The target is a HAD-IIIA family hydrolase from the cyanobacterium Microcoleus, and the sequence used here may be just one domain of it. The binder was a 75-residue minibinder.

Target sequence: MTTKVLLVDLDGTIRETASGKTFINEPTDQKAIEGVQEAIEHLSDKFTIIGVTNQGGVAAGHKSLASAIEEQRITLELFPRISEIFFCPNGGESCYQVSRGNEPIEFSAPLSGDGTKISCRKPGYGMLLLASRPLAEPKDCIMIGDRQEDKDAAEAYKIQFFWASVLKNPEEWRNVK

Starting design: MLREFLESLSDEEFLRFFRAFVAAYREVRANGGRLDKYSPELERYRRFFNPADFQDAYLEFRFVWFRRFPGEPLQ

Structure prediction before any mutation:
Amino acid sequence: MTTKVLLVDLDGTIRETASGKTFINEPTDQKAIEGVQEAIEHLSDKFTIIGVTNQGGVAAGHKSLASAIEEQRITLELFPRISEIFFCPNGGESCYQVSRGNEPIEFSAPLSGDGTKISCRKPGYGMLLLASRPLAEPKDCIMIGDRQEDKDAAEAYKIQFFWASVLKNPEEWRNVK
Amino acid sequence: MLREFLESLSDEEFLRFFRAFVAAYREVRANGGRLDKYSPELERYRRFFNPADFQDAYLEFRFVWFRRFPGEPLQ
């Protein structure tokens, strides 16, 4: 049985602020978007689900790295069937993997076949590659997101993309394959 | 090579080896140097690692973890 991977964006796709503010800056100021927990539960029967998020607020000074790590740990509590979250806190030179059981692990941007760096920051596909390999080949991966940068990253990695609205409609997410 | 070696270990040996690798990997990221400087246990199995490719080695450990302990968080 071949492992299948769902790479899922976070902000505006599965989570939003609890306060109504535009951005999550305090780690606890988040809640699951209505209906999405059920969609994730269903999809987790078919896919290993891994979050991938740009967190440029760290480099911009709006939150600390420690705050961004805690933020992702709280998201993992909201979605027990998400395995890990990768986030890029900078211009794309590195990213961090967060899980429930380990301290975060830092990765450098991977190299393409010609030796050039593949940015971790979407629309670069570096995080998508690091999160899915060697678990699955691109043909066995999908991505769901709410922004053009998510679609562009998925296209660059040559994986199927779905808009986040699919997670709000049971007729749609039941048919994601 | 590395994947097959990792798959040959008992669960207890795999967990011990994985934890040693993760700790050493973090030290190398923070302070530079060689992975075996931070974990003498890993030196015994050095032939299964390429020191230049430590993050690829981590991804292999992660892959084997998911196969051995499906649904359990990395530890």

The site centred on the target strand running from Ile105 to Ser108 and the loop before it, Arg100 to Pro104. Alongside lay Glu84, Phe86, Gln97 and the stretch from Leu130 to Leu135. The binder met this surface with its second and fourth helices and its C-terminal tail. All structures and changes in binding described here were computed, and none was checked by experiment.

## Candidate 1: R29E, Q55N, F63H, P73G

In the starting binder, Arg29 formed a salt bridge with the target's Glu106 and a hydrogen bond with Ser108. Gln55 lay against Phe107 and bonded to the Ser108 backbone, Phe63 covered Pro134 and Leu135, and Pro73 rested on Arg100.

This candidate was a far poorer predicted binder, and it could not be placed reliably on the target. Glu29 may have been repelled by Glu106, and Asn55 may have been too short to reach the strand, but neither effect was tested alone.

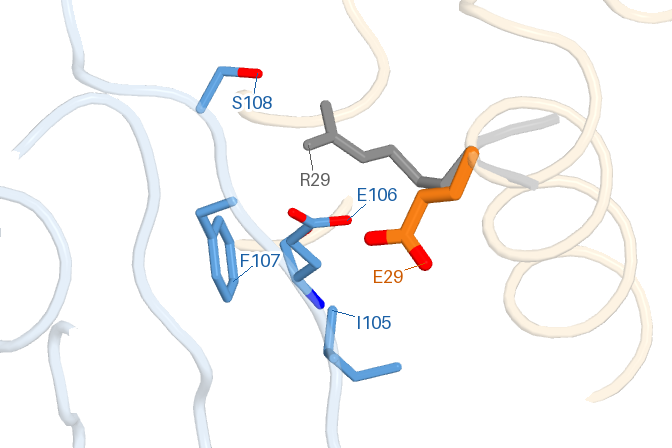
R29E overlaid on the earlier pose near target Glu106 and Ser108, with the old side chain gray, the new one orange and target residues blue. Each close-up shows one of several predicted models, with close polar atoms joined by dashes; the text counts only contacts that most of the models share.

## Candidate 2: F18H, R26A, L59F, E60D

The binder's Arg26 lay along target Glu103 and Ile105 and hydrogen-bonded to the Glu103 backbone, while Leu59 sat against Phe107. Phe18 only grazed the target's Asn102, as Glu60 did Pro134.

The four edits together were expected to hurt badly, and no convincing complex emerged. Alanine cannot make the arginine's side-chain hydrogen bond, and a ring at 59 may have crowded Phe107.

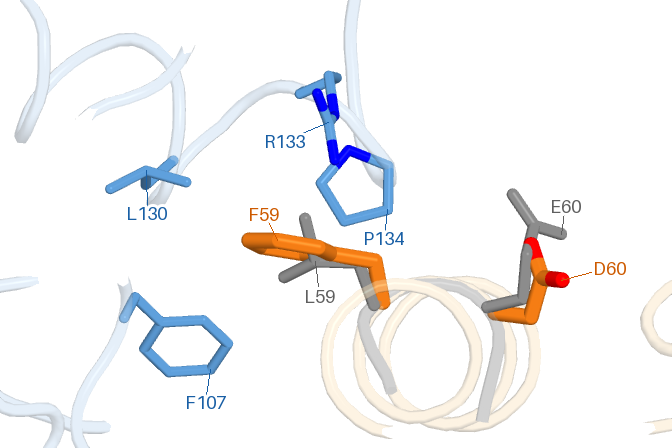
L59F and E60D with target Phe107, Leu130, Arg133 and Pro134.

## Candidate 3: Y25L, F66R

Tyr25, on the binder's second helix, leaned on target Ile105 and hydrogen-bonded to the Glu106 backbone. Phe66, on the fourth helix, contacted Glu84 and Leu135.

The pair made a much poorer predicted binder, with an uncertain position on the target. Leucine lacks the hydroxyl that presumably tied Tyr25 to the strand, although this result alone could not apportion the loss between the edits.

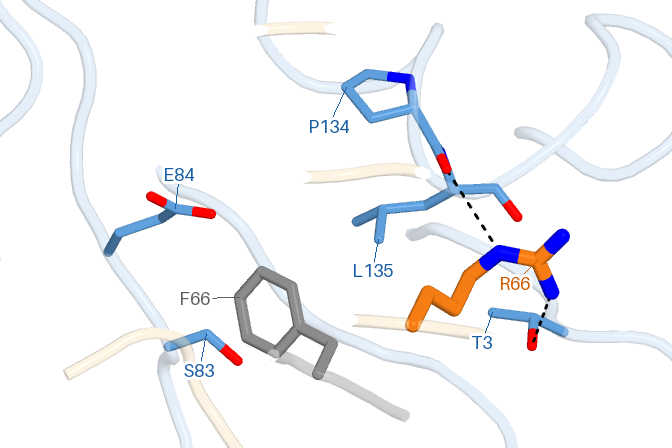
F66R beside target Ser83, Glu84, Pro134 and Leu135.

## Candidate 4: Q55P, E60A, F63Y, Q75V

Binder Gln55 engaged target Phe107 and Ser108, and Phe63 lay over Pro134 and Leu135. Glu60 was at the fringe near Pro134, and the terminal Gln75 brushed Gly101 and Asn102.

These edits were expected to hurt greatly, and modelling gave no dependable pose. Proline is a plausible culprit, since it cannot bond to Ser108 as glutamine did and tends to distort helices. The starting design remained the best design so far.

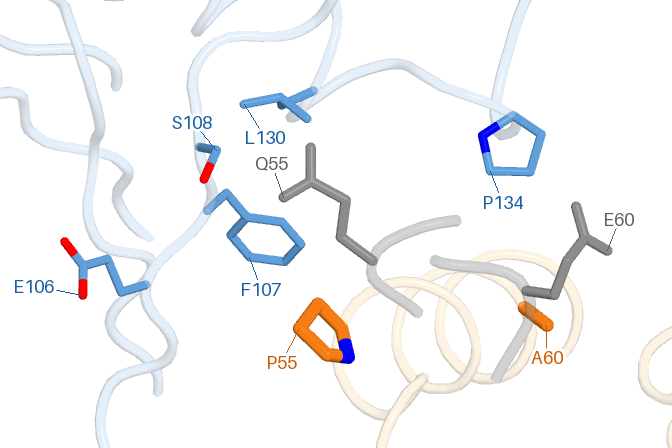
Q55P and E60A with target Phe107, Ser108 and Pro134.

## Candidate 5: M1S, L15K, R29V, F66R

Neither Met1 nor Leu15 of the binder had a lasting contact with the target. Arg29 engaged target Glu106 and Ser108, and Phe66 sat against Glu84 and Leu135.

The result was a better predicted binder, and all four edits were carried forward. Arg66 kept both of the phenylalanine's neighbours and added a salt bridge to Glu84. Arginine seems suited to this mixed patch, because its hydrocarbon stem can lie against a leucine while its charged tip pairs with a carboxylate.

Val29 only skimmed Glu106, so the old salt bridge there was evidently dispensable in this combination. The binder also lost the contacts of Arg26 with target Ile105 and of Arg62 with Phe86, along with the backbone bond from Leu74 to Gly101. The new salt bridge is an appealing explanation for the gain, but F66R was not isolated, and it had also been part of candidate 3.

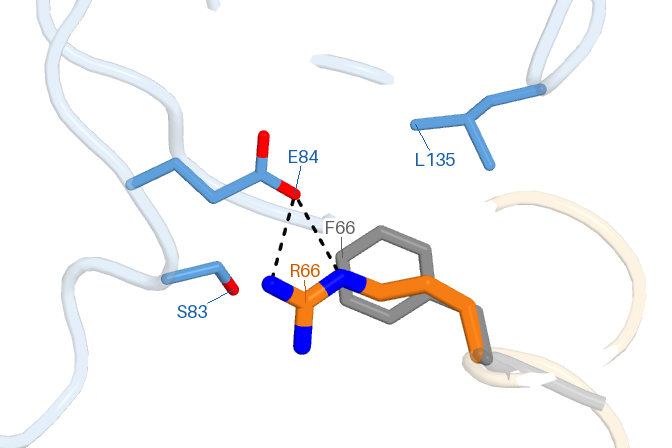
F66R next to target Ser83, Glu84 and Leu135.

## Candidate 6: S39P, F63A

Ser39 lay in a binder loop with no regular target contact. Phe63 presented its ring to target Pro134 and Leu135.

This pair was expected to help, and it became the best design so far. Ala63 still reached both target residues, while the binder's Val29 settled against Glu106 and its Arg62 regained Phe86. A smaller residue at 63 may have let the helix seat more closely. Alternatively, Pro39, which also stayed off the target, may have stiffened its loop.

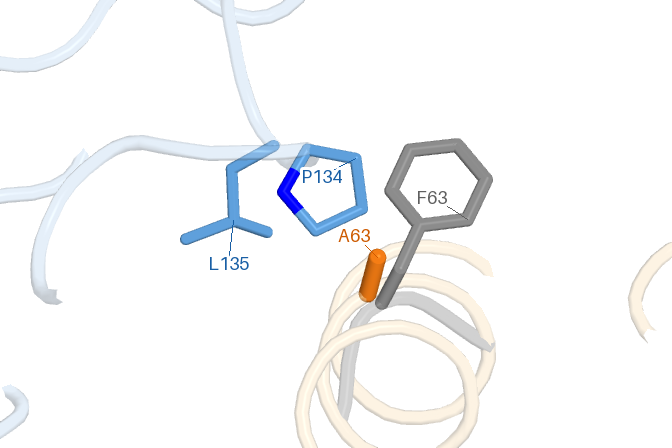
F63A facing target Pro134 and Leu135.

## Candidate 7: Q75T

Gln75, the binder's last residue, now rested against Gly101 in the target loop.

Threonine here gave a far poorer predicted binder. It made only glancing contact with Gly101 and Asn102. The neighbouring binder residue, Leu74, lost its backbone-to-backbone hydrogen bond with Asn102, and Val29 slipped off Glu106. The shorter, branched side chain probably unsettled the way the tail lay along the loop. Since this was a lone edit, it showed that even a terminal residue could matter greatly to the prediction.

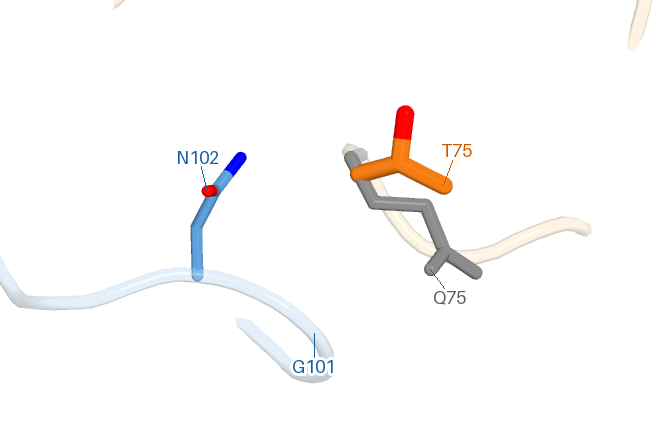
Q75T by target Gly101 and Asn102.

## Candidate 8: Y58V, L74Y

Binder Tyr58 sat in the middle of the interface, touching target Gln97, Ile105 and Phe107 and hydrogen-bonding to Gln97. Leu74 held Asn102 through its backbone.

The two edits were expected to hurt severely. The binder adopted a different pose, with Val58 against the target's Pro134. Tyr74 lay against Thr3, Thr48 and Leu135, with a backbone hydrogen bond to Thr48. Valine has neither the reach nor the hydroxyl of tyrosine, so the original pose likely lost an anchor, though the new ring in the tail may also have favored the move.

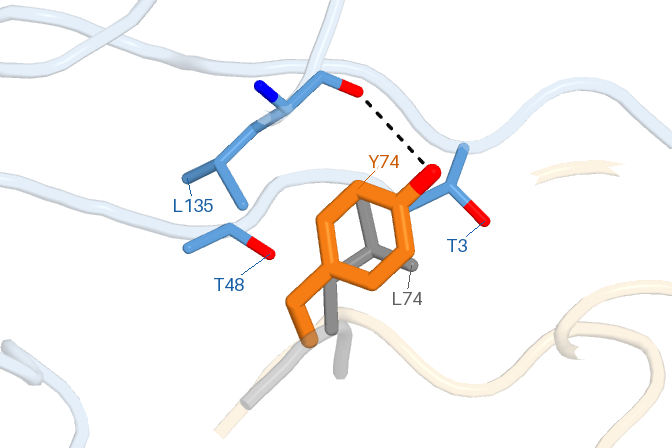
L74Y with target Thr3, Thr48 and Leu135, the old binder superposed on the new pose.

## Candidate 9: F18Q, V29Y, L59W, R66K

On the binder, Phe18 lightly touched target Asn102, Val29 met Glu106 and Leu59 met Phe107. Arg66 lay against Leu135 and paired with Glu84.

A much poorer predicted binder resulted, with no trustworthy placement. The large rings at 29 and 59 may not have fitted against the strand. Lysine kept the positive charge at 66, so charge there was not enough to sustain this combination.

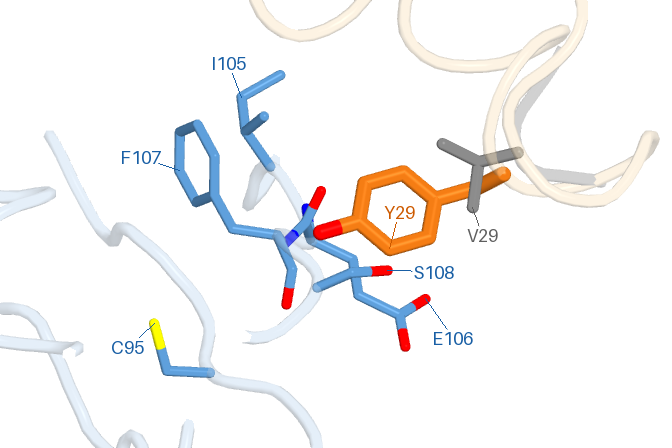
V29Y overlaid on the earlier pose near target Ile105, Glu106, Phe107 and Ser108.

## Candidate 10: F5M, Y25L

Phe5, in the binder's first helix, made no persistent target contact. Tyr25 still lay on target Ile105 and bonded to the Glu106 backbone.

The edits were expected to hurt, and they were not kept. Leu25 scarcely reached Ile105 and the hydrogen bond was gone. The binder's Val29 also left Glu106, while Leu74 picked up a contact with Glu84. Met5 remained off the target, making Y25L the likelier cause. It was also the edit that distinguished candidate 3 from the successful use of F66R, although the other edits in candidate 5 prevent a clean comparison.

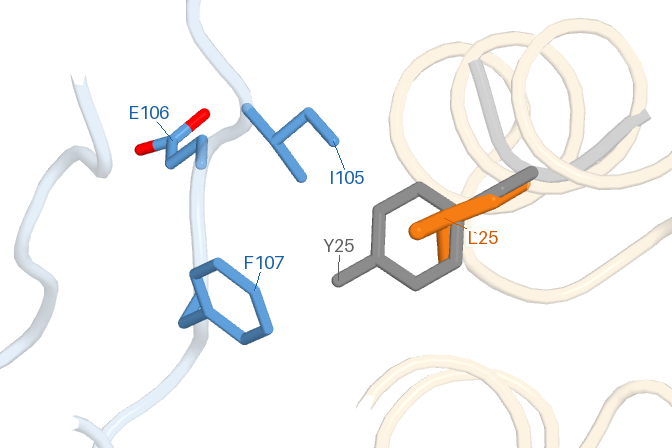
Y25L alongside target Ile105, Glu106 and Phe107.

## Candidate 11: R26T, L74I

Both binder residues held the target loop. Arg26 lay against Glu103 and bonded to its backbone, and the Leu74 backbone bonded to Asn102.

This was a far poorer predicted binder, and its pose was unresolved. Threonine was probably too short to stand in for arginine. Isoleucine retains the backbone groups of leucine, but its branching close to the main chain could have altered the shape of the tail.

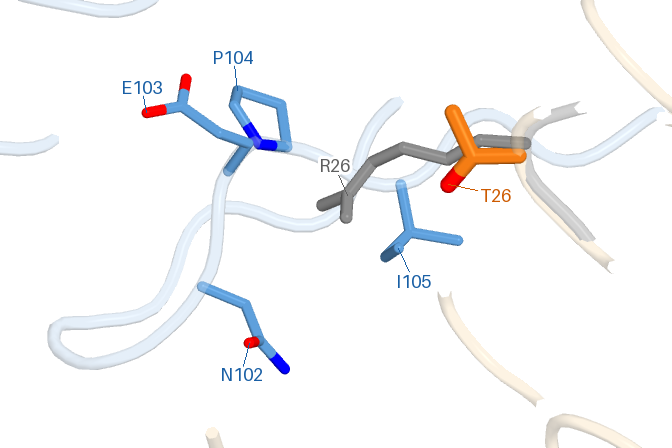
R26T overlaid on the earlier pose by target Asn102, Glu103, Pro104 and Ile105.

## Candidate 12: F17L

Phe17 belonged to the binder's second helix and had no sustained contact with the target.

Leucine in its place was expected to help, and this candidate became the best design so far. Leu17 did not engage the target either, so the contacts do not explain the gain. Better packing within the binder is one possibility.

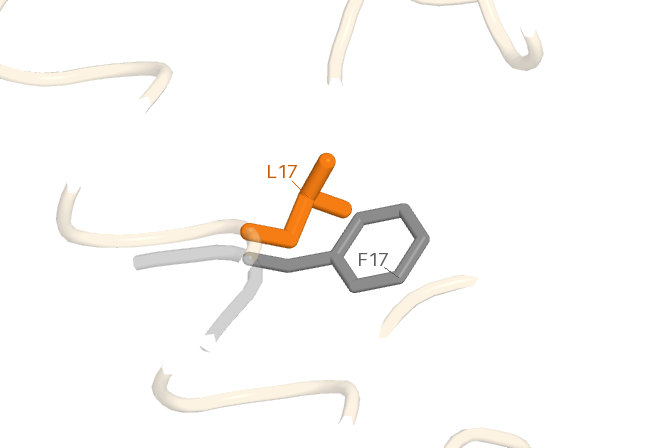
F17L, with no target residue close enough to be drawn.

## Candidate 13: Y25K, R62K

Binder Tyr25 gripped the strand at target Ile105 and Glu106. Arg62 lay against Glu84, Phe86 and Leu135, formed a salt bridge with Glu84 and hydrogen-bonded to the Ala131 backbone.

The double edit was expected to hurt a great deal. The binder shifted to another pose, in which neither lysine kept hold of the target. Lysine lacks both the ring of tyrosine and the broad, flat tip that lets arginine bond to several partners, so two anchors were probably weakened at once.

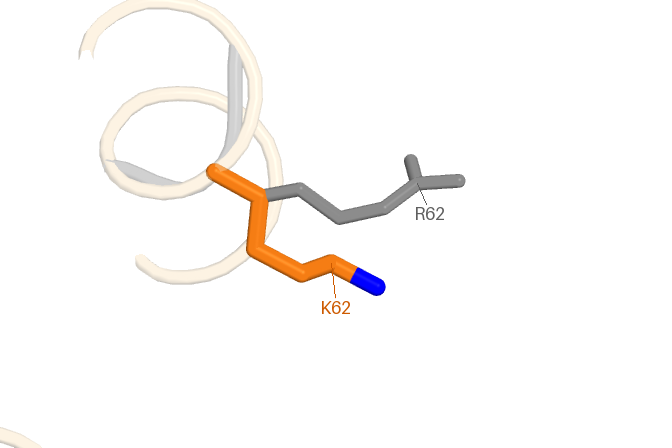
R62K, with the old binder superposed on the new pose and no target residue near enough to be drawn.

## Candidate 14: R26Y, V29N, Q55V, Y58S

The binder's Arg26 now bonded to the backbones of target Glu103 and Pro104, and Val29 touched Glu106. Gln55 engaged Phe107 and Ser108, while Tyr58 spanned Gln97, Ile105 and Phe107.

The candidate was a much poorer predicted binder and found no credible pose. Valine at 55 offers no side-chain hydrogen bond, and serine at 58 leaves most of the tyrosine's space empty. Too much of the grip on the strand and loop was probably removed together.

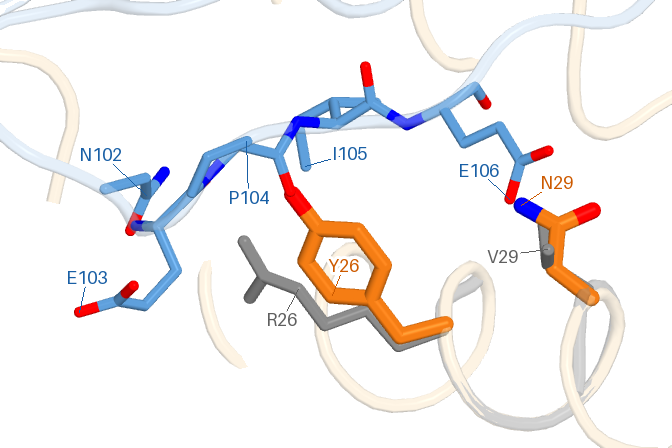
R26Y and V29N overlaid on the earlier pose along target Asn102 to Glu106.

## Candidate 15: L59Y, E60Y

These neighbours sat on the binder's fourth helix, Leu59 against target Phe107 and Glu60 just within reach of Pro134.

The two tyrosines were expected to hurt heavily, and the modelled complex was unreliable. As with phenylalanine and tryptophan earlier, a ring at 59 may have been too bulky beside Phe107, though each of the three came with other edits.

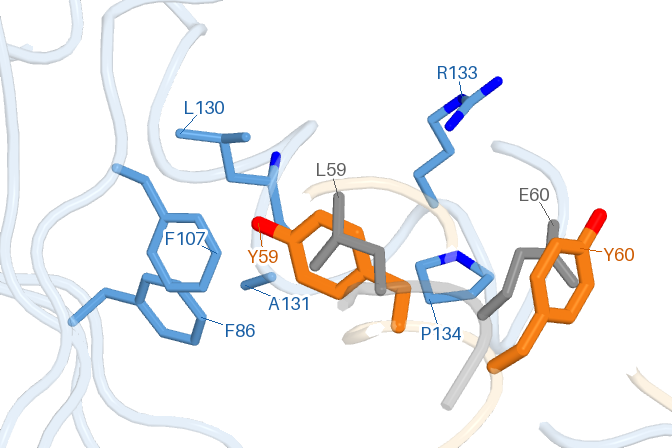
L59Y and E60Y among target Phe107, Leu130, Ala131, Arg133 and Pro134.

## Candidate 16: V29P, E60F, R62F, L74K

Binder Val29 contacted target Glu106, Glu60 grazed Pro134, and Leu74 bonded to Asn102. Arg62 linked Glu84 to the Ala131 backbone while touching Phe86 and Leu135.

These edits produced a far poorer predicted binder that could not be docked with confidence. Phenylalanine can make neither the salt bridge nor the hydrogen bond of Arg62, and proline at 29 may have disrupted the second helix.

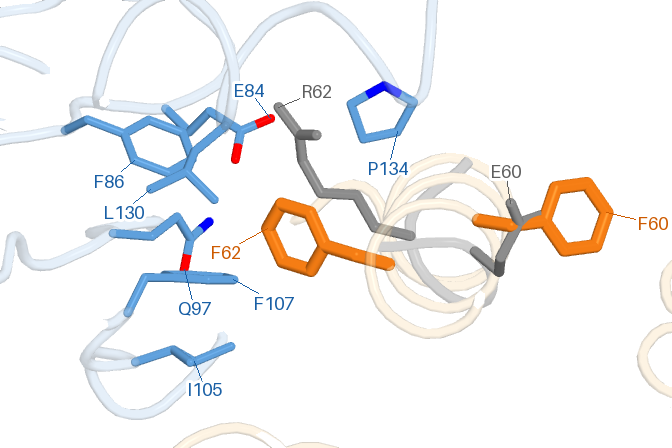
R62F and E60F with target Glu84, Phe86, Phe107, Leu130 and Pro134.

## What the target favors

The best design overall was candidate 12, carrying M1S, L15K, F17L, R29V, S39P, F63A and F66R. It was a far better predicted binder than the starting design, and its interface was modelled with confidence.

Final design: SLREFLESLSDEEFKRLFRAFVAAYREVVANGGRLDKYPPELERYRRFFNPADFQDAYLEFRAVWRRRFPGEPLQ

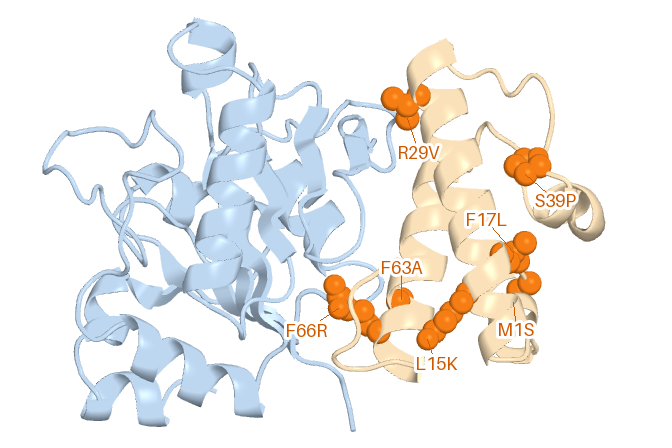
The final complex, with the target pale blue, the binder pale orange and side chains that differ from the start as orange spheres.

The predictions favor a binder that covers the target's Ile105 and Phe107 while hydrogen-bonding to the backbone around them. Binder Tyr25, Gln55 and Tyr58 each combined packing with a polar bond, to Glu106, Ser108 and Gln97 respectively, and leucine suited position 59. Long arginines were favored at 26, reaching the backbone of target Glu103 and Pro104, and at 62 and 66, pairing with Glu84 while lying against Leu135.

Small nonpolar residues were enough at binder positions 29 and 63, opposite target Glu106 and Pro134. The tail of Pro73, Leu74 and Gln75 appeared best left intact along the target's Arg100 to Asn102, and leucine was preferred to phenylalanine at 17, away from the interface.

The predictions argue against shortening the hydrogen-bonding side chains, replacing the interface arginines at 62 and 66 with lysine, putting aromatic rings at 59 or prolines in the contacting helices, and using threonine at 75. Only Q75T and F17L were tested alone, so the other preferences are inferences from combined edits and modelled contacts.